# Designing a minibinder against GTP cyclohydrolase 1

An isoleucine juts from a helix of GTP cyclohydrolase 1, offering a greasy knob for a binder to surround. Our target is this enzyme from Actinomycetota, and we begin with a 63-residue helical minibinder.

Target: MPGRIVDASRLDLDAAERAAHELLRAIGADLDYPGLAETPRRIAASLAELLTPAEFTATLFRNERYDELILVRDISFQSLCMHHLLPFHGVAHVAYLPGDCIIGISKLARVVEAFARDLQLQERMTVQIADWLEQELSPRGVGVVLSAEHMCMTIRGIRKPGARTVTSAVRGKLRSDARTREEFFSLVERC

Starting binder: SNEEIDKKYLPQAELILLLLFIYGKKGDRKSAEESLEQARKKMGEKTNNYKAIKSYFDVLFNN

Co-folded model of the target and the binder:
């Protein structure tokens, strides 16, 4: 996936474990606390695995003249904010107007997961999904909405549990035609 | 006070949120339950830190 922050080919697990150990010590974590003794190893290995997407190939099918929105709503995702390494989690709503190609519906969920498996910003992830659909499907239009809770707002700062941040990206006909764009947002908002 | 506990243990609470992210992605409910119980013992059930951790745990495993 282009534009990745985490590049698995540069992975150095021993260095990552040592850095995780030093980070935890530096922030005052008591590594003798039960459940934390193994944490440096678990962080290094698990993040390396979880921030490296499984290989992903989008199989495309010929469109047999379907010309309406294809929307998958409520695709669950979790990712890590690149600023604080704190989770943000929520749902993605992903739509396109097909041109000559249609992608399997399960593949839209896999695209969201592939981009979520990186250090992220919600707005960056929203644009990346839209760009990918535009580039890979040559669609007549794209619509993407992410709605997520950021744990940094829940636990620190203003401490507003349940607050959601919404980001969107529209391309092609969804950008140029207000009726099509309104149809998209109405379908997303009614979920 | 709960506010003093929240300030004292904020870095540890943030670490536990990161661990819950890891365990949620792996489906490792047992490790997540251990982390949640340790948060309860260390921070207390009435702190904002614990409530945030519990809420995220529920999103990951009880939703």

All structures and binding effects here are inferred by computation, not observed. Each design modifies the working design, the best so far. Residues belong to the binder unless marked as the target's.

## Phe21 to Arg, Ala52 to Leu, Tyr56 to Pro

Predicted affinity falls sharply, and no reliable pose emerges. In helix 1, Phe21 rests on target Gln78, Ser79, Leu80 and Pro87. In helix 3, Ala52 meets target Ile155, while Tyr56 covers target Pro87, His89 and Met151. Losing both rings probably hurts, and proline may disrupt the helix.

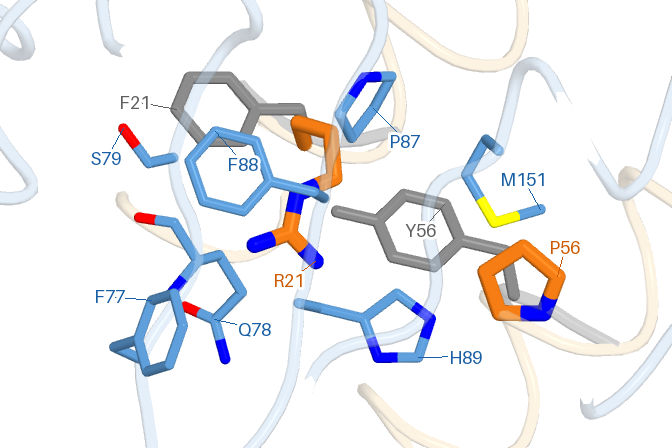
Phe21 to Arg and Tyr56 to Pro, overlaid on the earlier pose near target Gln78, Pro87 and His89, with old side chains gray, new ones orange and target residues blue. Dashes in these pictures mark polar contacts in a single prediction; the text counts only contacts that most of the models share.

## Leu18 to Phe, Phe21 to Val, Val59 to Thr

This design suffers a large fall in predicted affinity and cannot be placed confidently. Leu18 normally touches target Leu80, and Val59, in helix 3, touches target His89. Phenylalanine may crowd position 18, while valine may underfill 21.

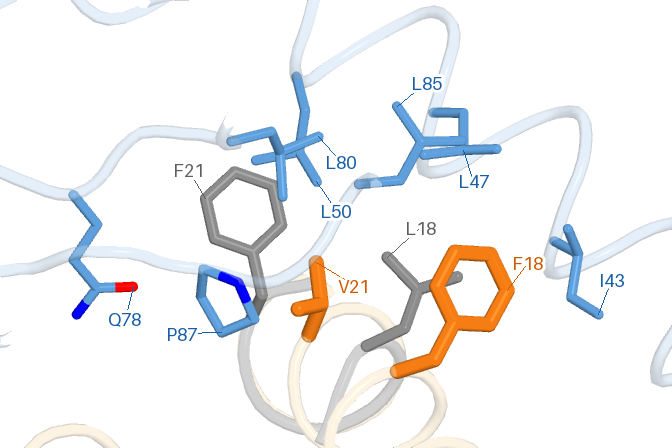
Phe21 to Val and Leu18 to Phe near target Leu80 and Pro87.

## Leu17 to Gln, Phe21 to Leu, Lys42 to Arg

Again predicted affinity falls steeply, with the pose uncertain. Leu17 lies against target Met151 and Ile155, nonpolar partners that probably suit glutamine poorly. Leucine at 21 lacks a flat ring. Lys42, in helix 2, only grazes target Tyr33.

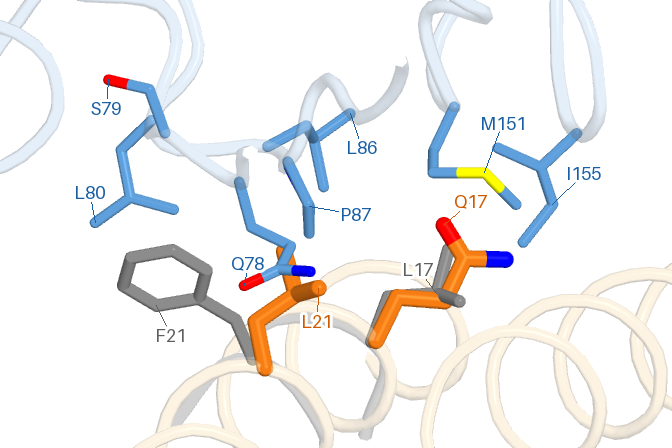
Phe21 to Leu and Leu17 to Gln, overlaid on the earlier pose near target Pro87, Met151 and Ile155.

## Leu18 to Met, Lys26 to Arg

Although both replacements are conservative, predicted affinity falls. Lys26, in helix 1, hardly reaches target Ser46, so suspicion rests on flexible methionine fitting target Leu80 less well. Without a dependable pose, that is conjecture.

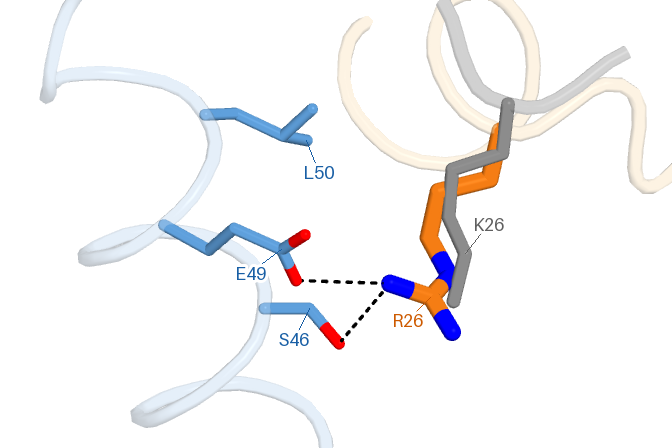
Lys26 to Arg near target Ser46 and Glu49.

## Leu10 to Tyr, Ile22 to Val

Predicted affinity falls, leaving the binder's position unresolved. Leu10 leans on target Ile155 and Arg156, where tyrosine may be too bulky. Ile22 nestles among target Ile43, Ser46, Leu47 and Leu50, where shorter valine could leave a gap.

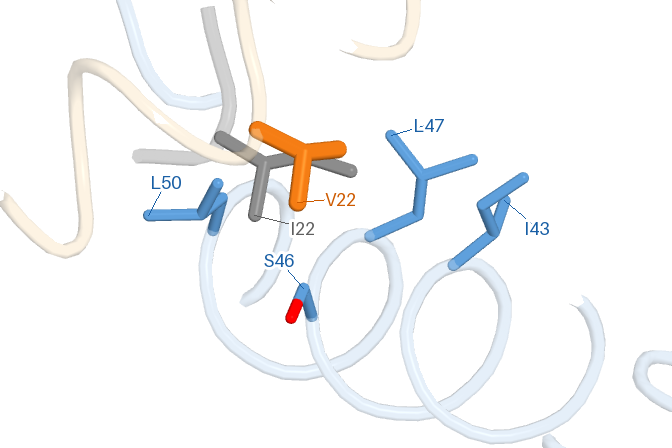
Ile22 to Val among target Ile43, Ser46, Leu47 and Leu50.

## Leu10 to Phe, Leu18 to His, Tyr23 to Arg

The result is a steep fall in predicted affinity, with no trustworthy pose. Rings replace two interface leucines and may fit poorly. Tyr23 brushes target Arg42, so arginine there could add repulsion.

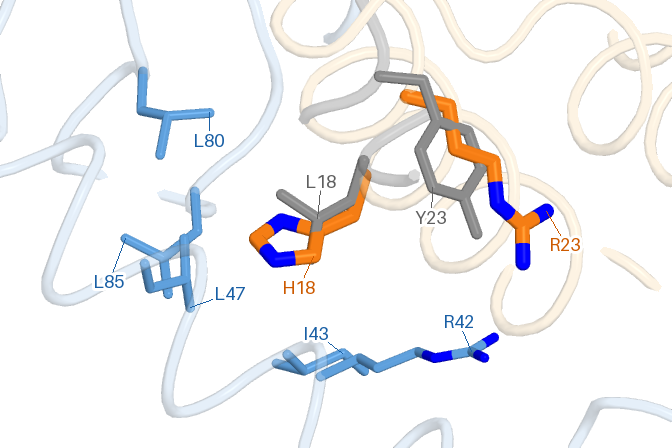
Leu18 to His and Tyr23 to Arg near target Leu80 and Arg42.

## Ala13 to Asn, Leu17 to Asp

With this pair, predicted affinity falls and docking is inconclusive. Ala13 skims target Ile155, which Leu17 also contacts. Burying polar groups, especially a charge, against that knob is probably costly.

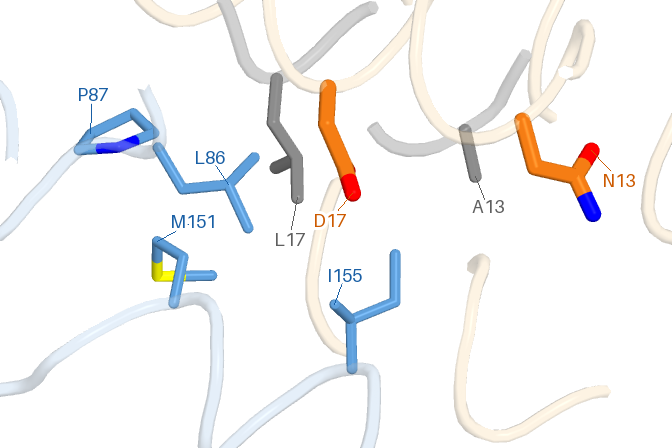
Leu17 to Asp and Ala13 to Asn, overlaid on the earlier pose near target Met151 and Ile155.

## Gln12 to Glu, Phe21 to His, Asn49 to Gly

Predicted affinity holds about level, so the starting binder remains the working design. His21 keeps phenylalanine's partners, suggesting that a flat ring suits this spot. Position 12 stays clear of the target. Gly49, in helix 3, loosens contact with target Ile155, while Ala13 gains it.

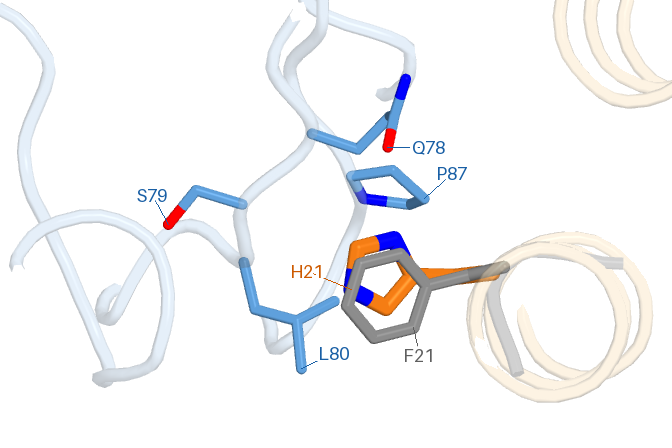
Phe21 to His against target Gln78, Ser79, Leu80 and Pro87.

## Gln12 to Met, Glu14 to Asp, Val59 to Pro

Here predicted affinity falls heavily, and no convincing pose forms. Glu14 touches target Leu86 and forms a salt bridge with target Arg156, which shorter aspartate may struggle to reach. Proline could also distort helix 3.

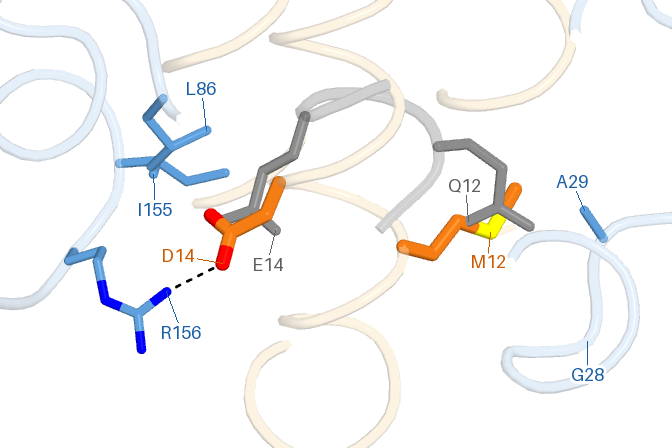
Glu14 to Asp and Gln12 to Met near target Leu86 and Arg156.

## Phe21 to Tyr, Ser55 to Arg

Predicted affinity rises, and this becomes the working design. Tyr21 preserves the ring's contacts. Ser55, in helix 3, has no steady partner, whereas arginine reaches target Glu149 to form a salt bridge. The bridge is a plausible cause, but neither replacement is tested alone.

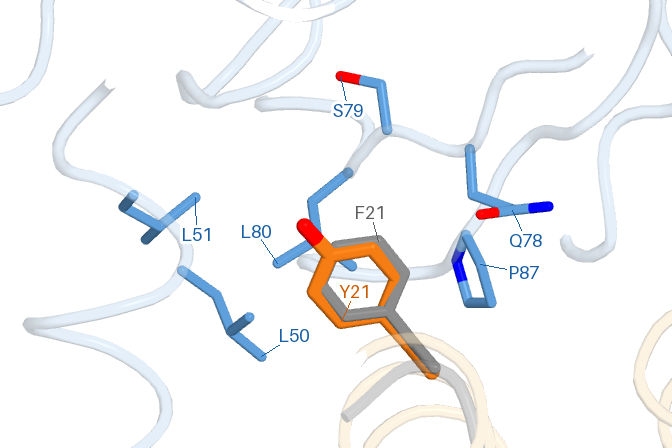
Phe21 to Tyr beside target Gln78, Ser79, Leu80 and Pro87.

## Lys25 to Arg, Asn48 to Arg, Asn49 to Phe

These replacements bring a rise in predicted affinity and are all carried forward. Arg25 keeps lysine's salt bridge to target Glu113 and contact with target Leu50, adding a hydrogen bond to the backbone of target Gln78. Position 48 shifts its backbone hydrogen bond from target Thr154 to Ile155. Phe49 settles against that isoleucine, a good nonpolar match, and Tyr56 gains a hydrogen bond to target Gln78. Any of these may contribute.

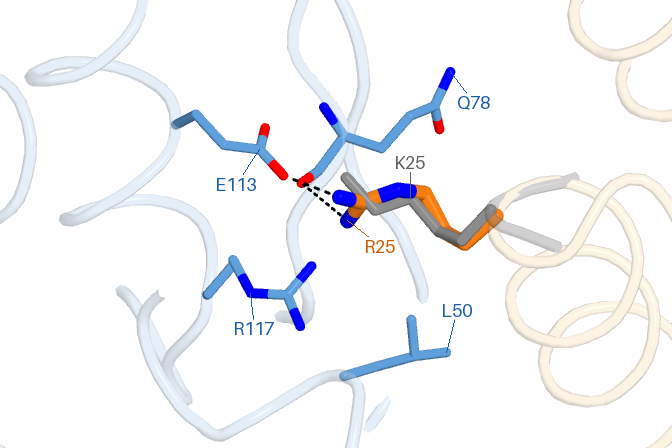
Lys25 to Arg near target Leu50, Gln78, Glu113 and Arg117.

## Leu17 to Ile, Ala52 to Val

Little changes in predicted affinity, and the working design stays. Ile17 keeps target Met151 but trades target Ile155 for Leu86 and Pro87. Val52, like alanine, touches target Thr154 and Ile155. Both positions appear to tolerate modest nonpolar changes.

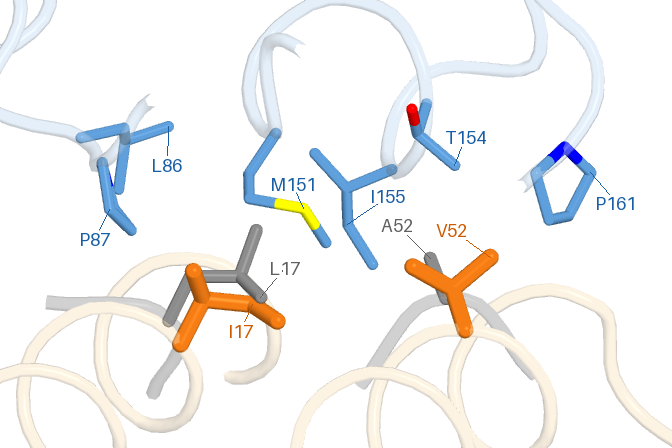
Leu17 to Ile and Ala52 to Val near target Leu86, Met151 and Ile155.

## Tyr21 to Phe, Arg48 to Tyr, Ala52 to Val

Predicted affinity falls sharply. Phe21 loses a contact that tyrosine makes with target Leu50. Tyr48 hydrogen-bonds to the backbone of target Thr154 and Arg159 instead of Ile155, and Val52 and Ala13 also leave that isoleucine. Lys26 loses a salt bridge to target Glu49. A weakened grip on the knob may contribute, but no single replacement can be blamed.

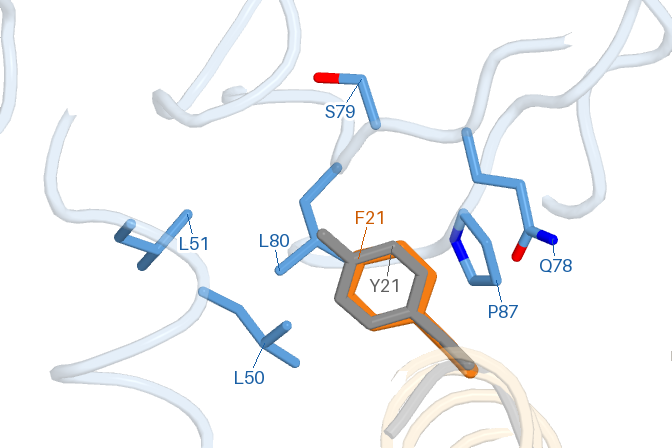
Tyr21 to Phe near target Leu50, Gln78 and Pro87.

## Ala52 to Val, Val59 to Ile

The pair leaves predicted affinity essentially unchanged and is not kept. Position 52 retains target Thr154 and Ile155, and position 59 retains target His89. The extra bulk finds no new partners.

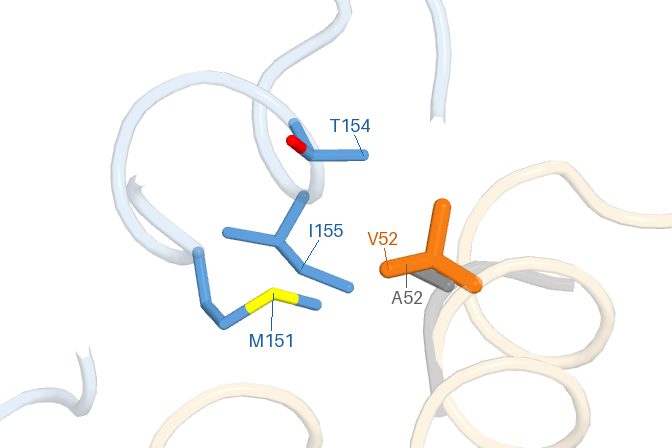
Ala52 to Val beside target Met151, Thr154 and Ile155.

## Met43 to Phe, Arg48 to His, Ala52 to Val

Predicted affinity rises, making this the working design. His48 hydrogen-bonds to the backbone of both target Thr154 and Ile155, where arginine bonds only to the latter. Val52 keeps alanine's partners. Position 43, in helix 2, has no lasting target contact before or after, so contacts cannot explain any effect it has. Histidine is a plausible but unisolated contributor.

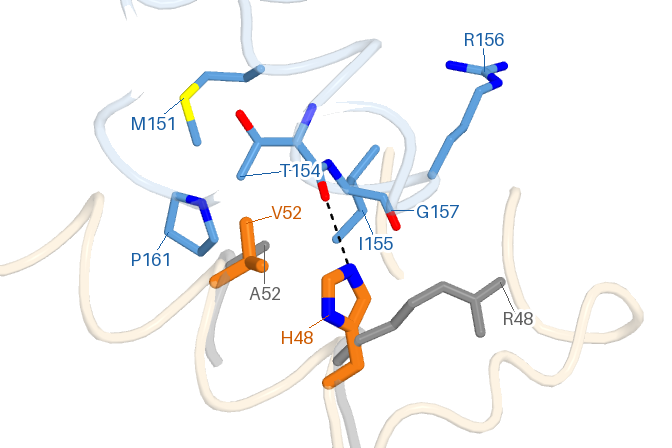
Arg48 to His and Ala52 to Val near target Thr154 and Ile155.

## What this target wants

That last design is the overall best, with a confidently modelled interface and predicted affinity far above the start. It carries Tyr21, Arg25, Phe43, His48, Phe49, Val52 and Arg55.

Final binder: SNEEIDKKYLPQAELILLLLYIYGRKGDRKSAEESLEQARKKFGEKTHFYKVIKRYFDVLFNN

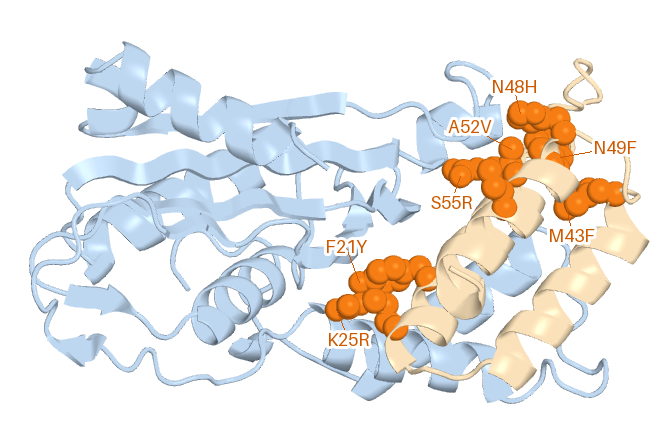
The final complex, with the target pale blue, the binder pale orange and replaced side chains as orange spheres.

The predictions favor a nonpolar collar around target Ile155, built from Leu10, Ala13, Leu17, Phe49 and Val52, with His48 bonding to the nearby backbone. They favor rings at 21 and 56 over target Pro87, leucine at 18 against target Leu80, and isoleucine at 22 beside target Leu47 and Leu50. Long charged side chains complete the interface: Glu14, Arg25, Lys26 and Arg55 pair with target Arg156, Glu113, Glu49 and Glu149, respectively.

Because replacements come in groups, the warnings are tentative. The predictions disfavor designs with proline in helix 3, a nonaromatic residue at 21, polar residues at 17, rings at 10 or 18, or shorter side chains at 14 or 22.